The target was the bacterial DNA starvation/stationary phase protection protein Dps.

Target sequence: MTRATVKSSVPNVAVRTSTPSALNETSRERIVAALNERLAEGIDLHSQVKVAHWNVKGPGFPTLHPLFETFATALAQWNDELAERAVILGGTACGTTRIAARTSRLAELPLEVQRDVELAELLIARFDAFSEGLRDTRLMAEESGDIDTADLLTGILQQHEKHGWFLRATLGV

Starting binder: SLEEKLIAQVAERYAQGASKLNWNDEEYEEYFKMQTRFFAAMQGEEITEEQVKEIVKILREMKKNGELSANQ

All structures and binding changes described here were computed predictions, not experimental observations.

The first trial, binder Glu30 to Asp and Ala41 to Gly, was predicted to impair binding. Both sat in helix 2. Asp30 still lay against target Pro59, but Gly41 only grazed target Phe166, where alanine had rested. Glycine has no methyl to offer that ring and may also have loosened the helix.

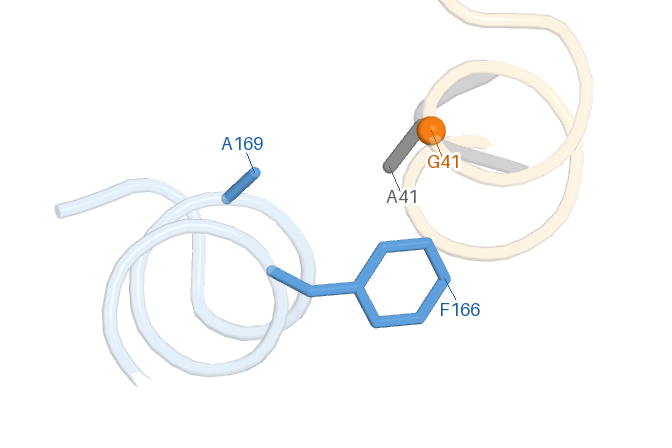
Ala41 to Gly beside target Phe166 and Ala169, with the old side chain gray, the new orange and the target blue. These views use one predicted model apiece and draw its polar contacts as dashes; the text counts only contacts that most of the models share.

With Leu21 to Ile and Tyr31 to Lys, the complex was predicted to be much less stable. Loop residue Leu21 had only brushed target Pro62, whereas Tyr31 in helix 2 had covered target Pro59 and Pro62. No reliable pose emerged. Aromatic rings stack well on proline, so losing the tyrosine was the likelier cause.

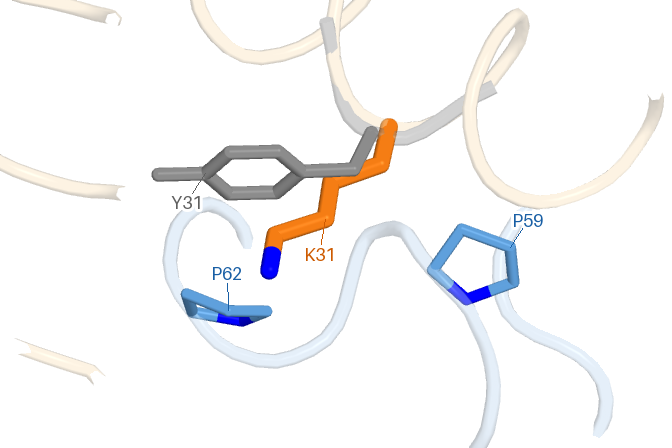
Tyr31 to Lys near target Pro59 and Pro62.

Computed ranking placed Glu27 to Tyr with Met34 to Arg far below the running best. The variant could not be placed with confidence. In helix 2, Glu27 had touched target Pro59, and Met34 had nestled among target Gly60, Thr63, Leu64 and Thr170, a largely nonpolar site that would plausibly resist a charge.

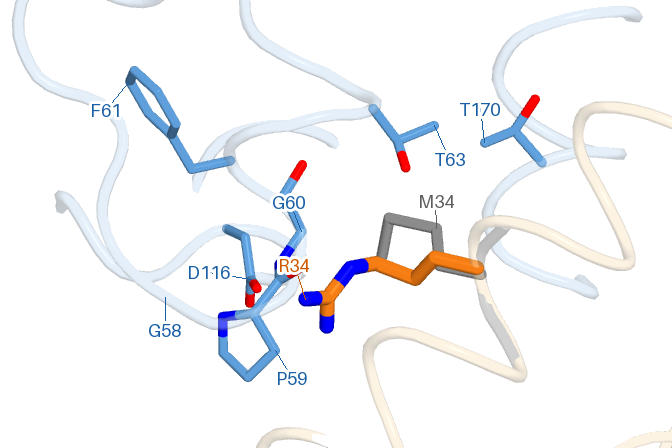
Met34 to Arg, overlaid on the earlier pose, near target Gly60, Thr63 and Thr170.

In the Leu21 to Tyr and Met42 to Gln variant, predicted engagement of the target intensified. Tyr21 lay firmly on target Pro62, perhaps thanks to its broad ring, and Gln42 in helix 2 kept methionine's contact with target Phe166. Binder Arg13 gained a hydrogen bond to the backbone of that proline, and binder Gln35 settled against target Thr63. Both mutations entered the running best.

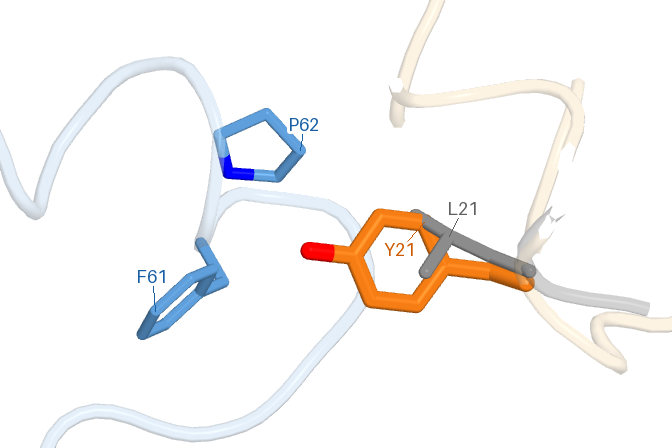
Leu21 to Tyr beside target Phe61 and Pro62.

One would expect the next variant, Gln35 to Met and Phe38 to Tyr, to bind more weakly than the running best. Within helix 2, Met35 still touched target Thr63 but could not replace glutamine's hydrogen bond to it. Tyr38 kept target Thr63 and Phe166 but lost Leu67, perhaps because its hydroxyl fitted poorly. The binder's Arg13 hydrogen bond and its Tyr31 contact with target Pro59 also disappeared.

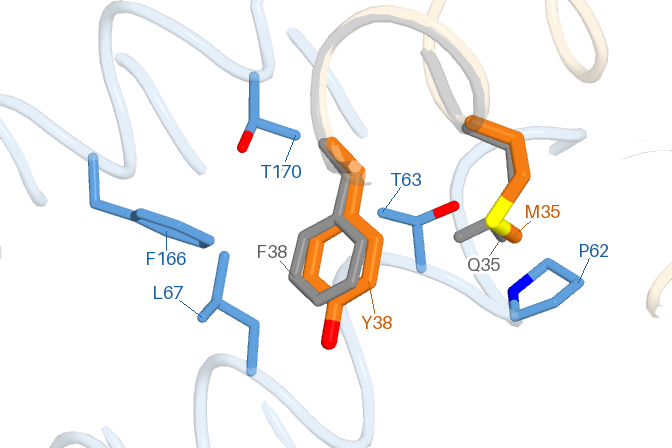
Phe38 to Tyr and Gln35 to Met near target Thr63, Leu67 and Phe166.

Glu3 to Lys with Trp23 to Phe was predicted to improve binding. Position 3, in helix 1, had no lasting target contact either way. In the loop, Phe23 retained tryptophan's contacts with target Pro59 and Pro62 and added Gly58, suggesting that the smaller ring sat more snugly. Both mutations were carried forward, their separate contributions unknown.

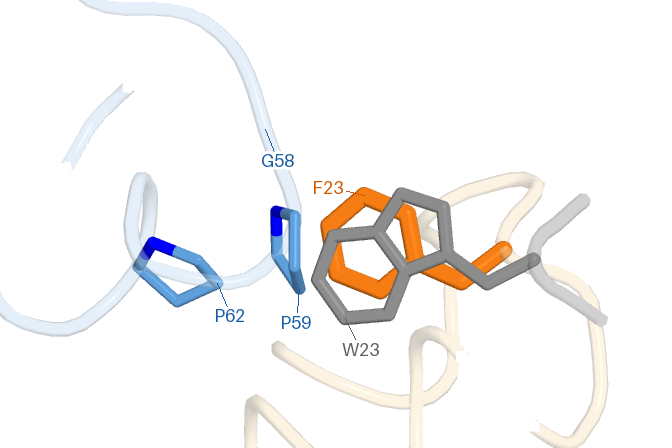
Trp23 to Phe beside target Gly58, Pro59 and Pro62.

Assuming the binder acquired Phe23 to Met and Glu27 to Tyr, the modelled complex would be far less stable. Met23 held no steady contact, although Tyr27 reached target Gly58 as well as Pro59. Binder Tyr21, Tyr31 and Gln35 lost their packing against target Phe61, Pro59 and Thr63, respectively. A ring at 27 apparently could not substitute for one at 23.

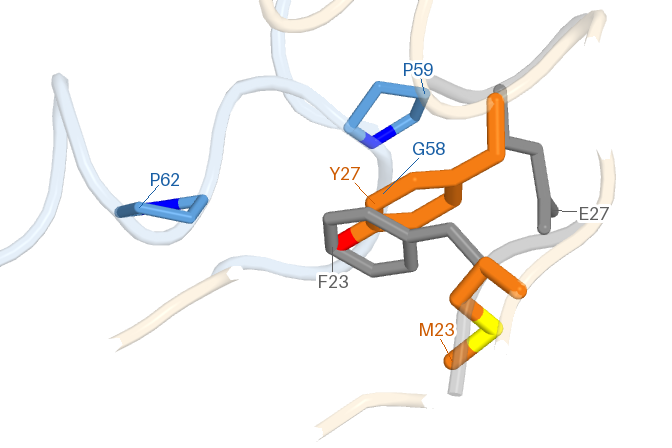
Glu27 to Tyr and Phe23 to Met near target Gly58, Pro59 and Pro62.

Tyr31 to Asn with Arg37 to Tyr was computed to rank well below the running best. Asn31 stayed on target Pro59 and hydrogen-bonded to its backbone, but lost Pro62. Tyr37, in helix 2, kept arginine's contacts with target Thr170 and Gly172 but not Leu171. Binder Gln35 also stopped packing against target Thr63. The new hydrogen bond seemingly did not repay the lost coverage.

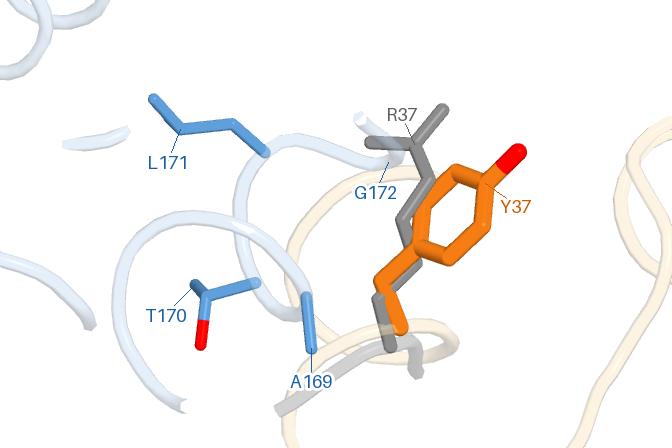
Arg37 to Tyr beside target Thr170, Leu171 and Gly172.

For the Glu27 to Met and Phe38 to Asp variant, modelled engagement waned sharply. The binder adopted a different pose, with Met27 moving from target Pro59 to Trp165, Phe166 and Ala169. Phe38 had lain on target Thr63, Leu67, Phe166 and Thr170, whereas Asp38 hydrogen-bonded to target Thr70. A carboxylate was probably ill suited to the original hydrophobic patch.

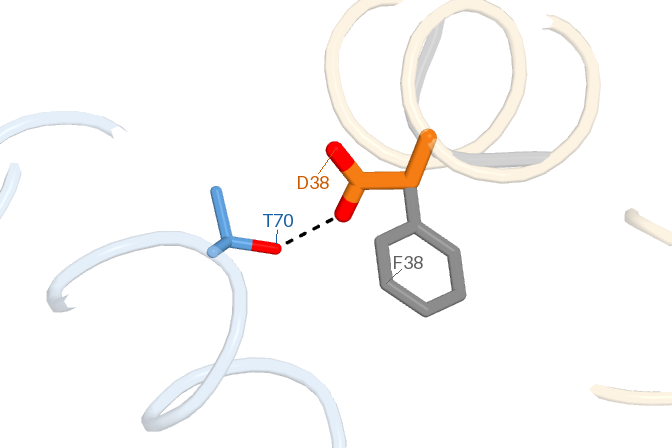
Phe38 to Asp beside target Thr70, with the old binder overlaid on the new pose.

Met34 to Lys with Phe38 to Asp would be expected to bind much more weakly than the running best. No dependable pose was found. These side chains, one helical turn apart, had together covered the target from Gly60 and Leu64 to Phe166 and Thr170. Charging both presumably dismantled the nonpolar centre of the interface.

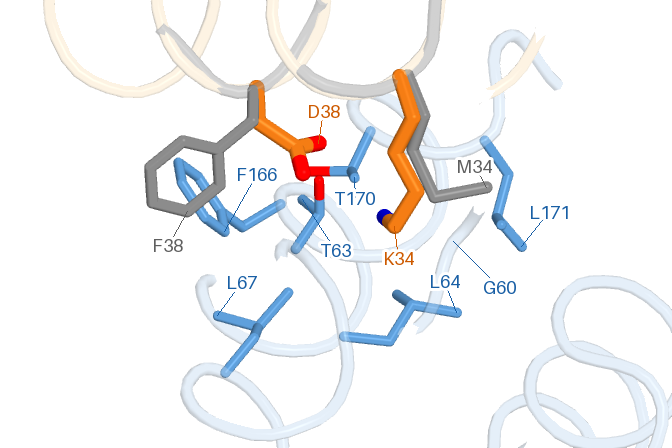
Met34 to Lys and Phe38 to Asp, overlaid on the earlier pose, near target Thr63, Leu64, Phe166 and Thr170.

Tyr21 to Glu with Gln35 to Met was computed to weaken binding. Glu21 only skimmed target Phe61 and Pro62, where the ring had rested, and Met35 again lacked the hydrogen bond to target Thr63. Binder Arg13 lost its backbone bond, while binder Arg37 gained one to target Leu171. Either mutation could have accounted for the decline.

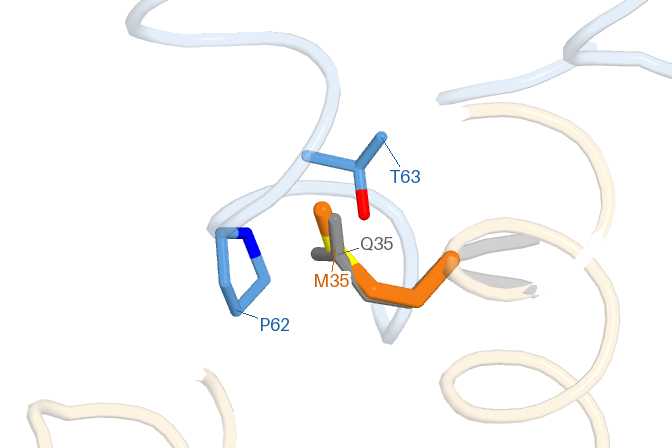
Gln35 to Met near target Pro62 and Thr63.

Given Glu30 to Phe and Gln42 to Met, the complex was predicted to be less stable. Phe30 kept target Pro59 and added Val117, but Met42 hardly reached target Phe166. Binder Phe23, Tyr31 and Phe38 lost hold of target Gly58, Pro59 and Phe166, respectively. The bulky new ring may have nudged its neighbours out of place.

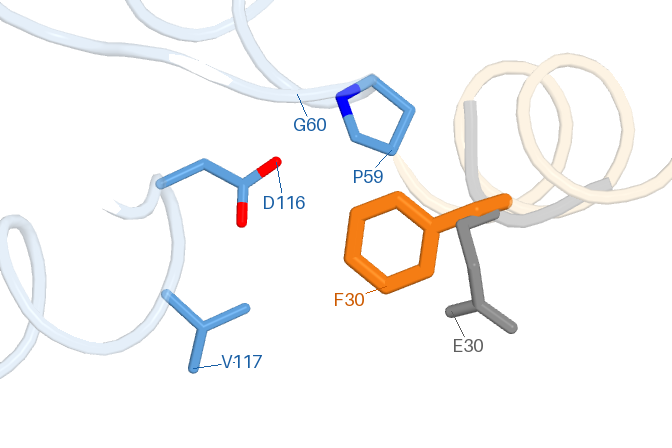
Glu30 to Phe beside target Pro59 and Val117.

The calculation put Arg37 to Met with Ala41 to Leu far below the running best. No credible pose remained. Arg37 had stretched along target Thr170, Leu171 and Gly172, and Ala41 had sat against target Phe166. Leucine may have been too large there, though the loss of arginine could equally have mattered.

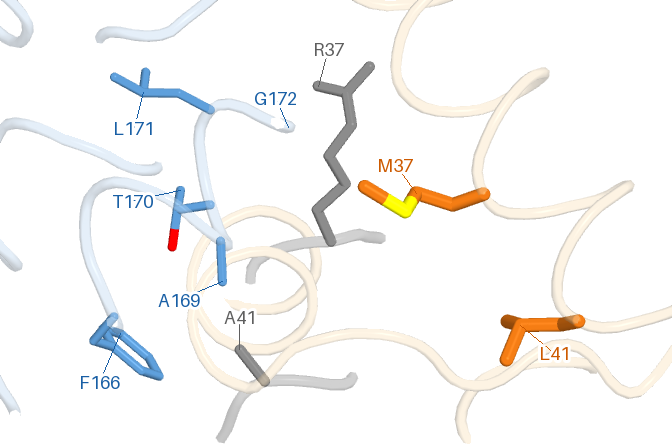
Arg37 to Met and Ala41 to Leu, overlaid on the earlier pose, near target Phe166, Thr170 and Leu171.

With Arg13 to Ala and Val56 to Ala, predicted engagement strengthened. Ala13, in helix 1, gave up the hydrogen bond to the backbone of target Pro62, and position 56, in helix 3, had no steady target contact before or after. The contacts did not explain the gain, but that bond appeared dispensable. This variant became the running best.

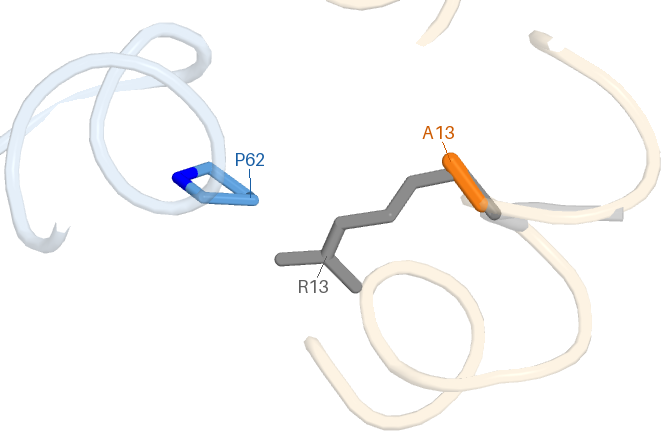
Arg13 to Ala near target Pro62.

One would expect the Glu27 to Asp and Glu49 to Gln variant to bind about as tightly as the running best. Asp27 preserved the charge and the contact with target Pro59. In helix 3, Gln49 lost a marginal contact with target Gly172, while binder Arg37 gained a hydrogen bond to the backbone of target Thr170. Neither mutation was kept.

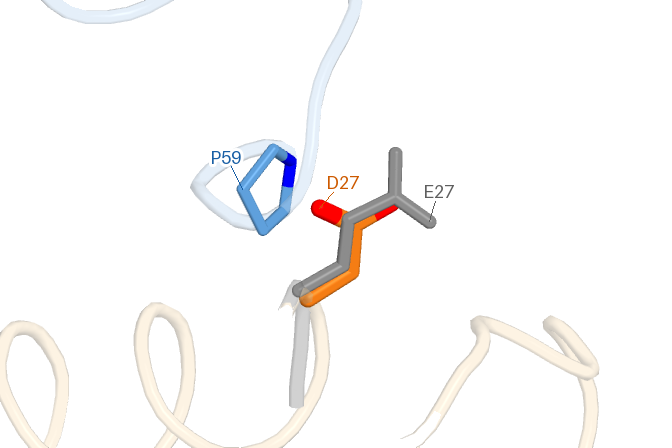
Glu27 to Asp beside target Pro59.

Phe23 to His with Gln42 to Met was predicted to impair binding severely. His23 kept target Pro59 but lost Gly58 and Pro62, and Met42 again only grazed target Phe166. The smaller, more polar imidazole seemed a poor cover for the prolines.

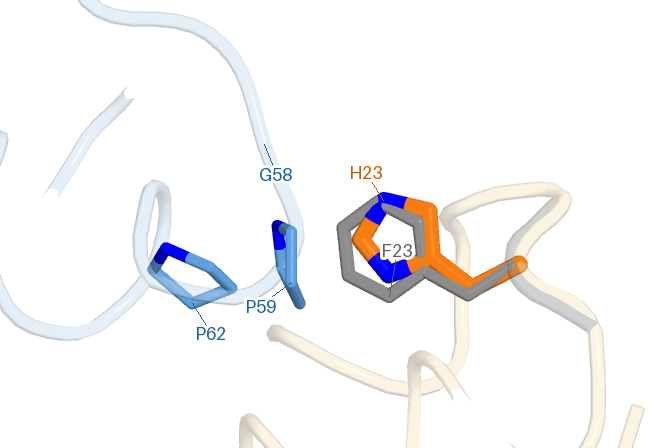
Phe23 to His near target Gly58, Pro59 and Pro62.

Assuming the binder took on Tyr21 to Leu and Phe23 to His, the predicted complex would be less stable. Leu21 touched target Pro62 but no longer Phe61, and His23 again reached only target Pro59. Both mutations shrank the loop's footprint, although the contacts did not explain why this pair fared less badly than the previous one.

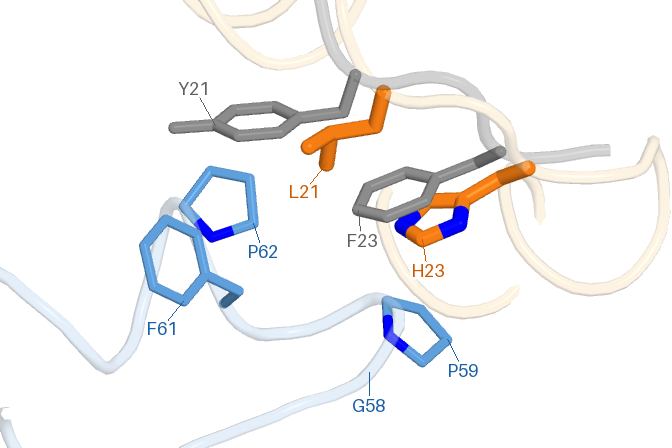
Phe23 to His and Tyr21 to Leu near target Gly58, Pro59, Phe61 and Pro62.

The best design overall came from the fourteenth trial and carried Glu3 to Lys, Arg13 to Ala, Leu21 to Tyr, Trp23 to Phe, Met42 to Gln and Val56 to Ala. It was predicted to bind far better than the start, with a confidently modelled interface.

Final binder: SLKEKLIAQVAEAYAQGASKYNFNDEEYEEYFKMQTRFFAAQQGEEITEEQVKEIAKILREMKKNGELSANQ

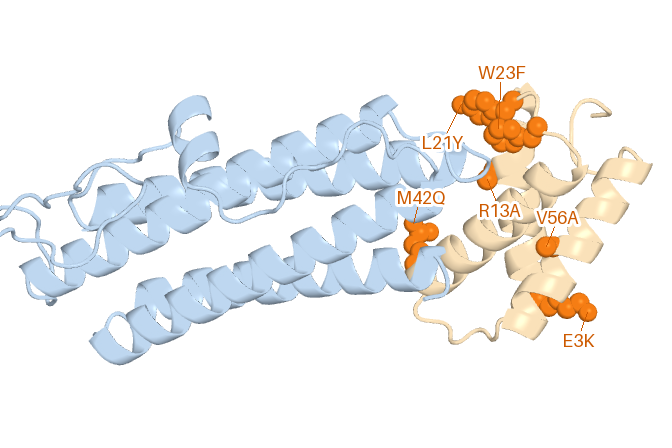
The final complex, with the target pale blue, the binder pale orange and side chains that differ from the start as orange spheres.

The predictions favored aromatic cover for the target's Gly58 to Pro62 stretch, supplied by binder Tyr21, Phe23 and Tyr31, with acidic residues at binder 27 and 30 flanking target Pro59. Along helix 2, they favored nonpolar Met34 and Phe38 over target Thr63, Leu64, Phe166 and Thr170, and Gln35 as a hydrogen-bond partner for target Thr63. They also favored the long binder Arg37 along target Thr170 to Gly172, and small Ala41 and polar Gln42 against target Phe166.

Because mutations came in pairs, these preferences remained inferences. The predictions argued against charges at binder 34 or 38, replacing the rings at 21, 23 or 31 with nonaromatic side chains, histidine at 23, methionine at 35, bulky rings at 27 or 30, and glycine or leucine at 41.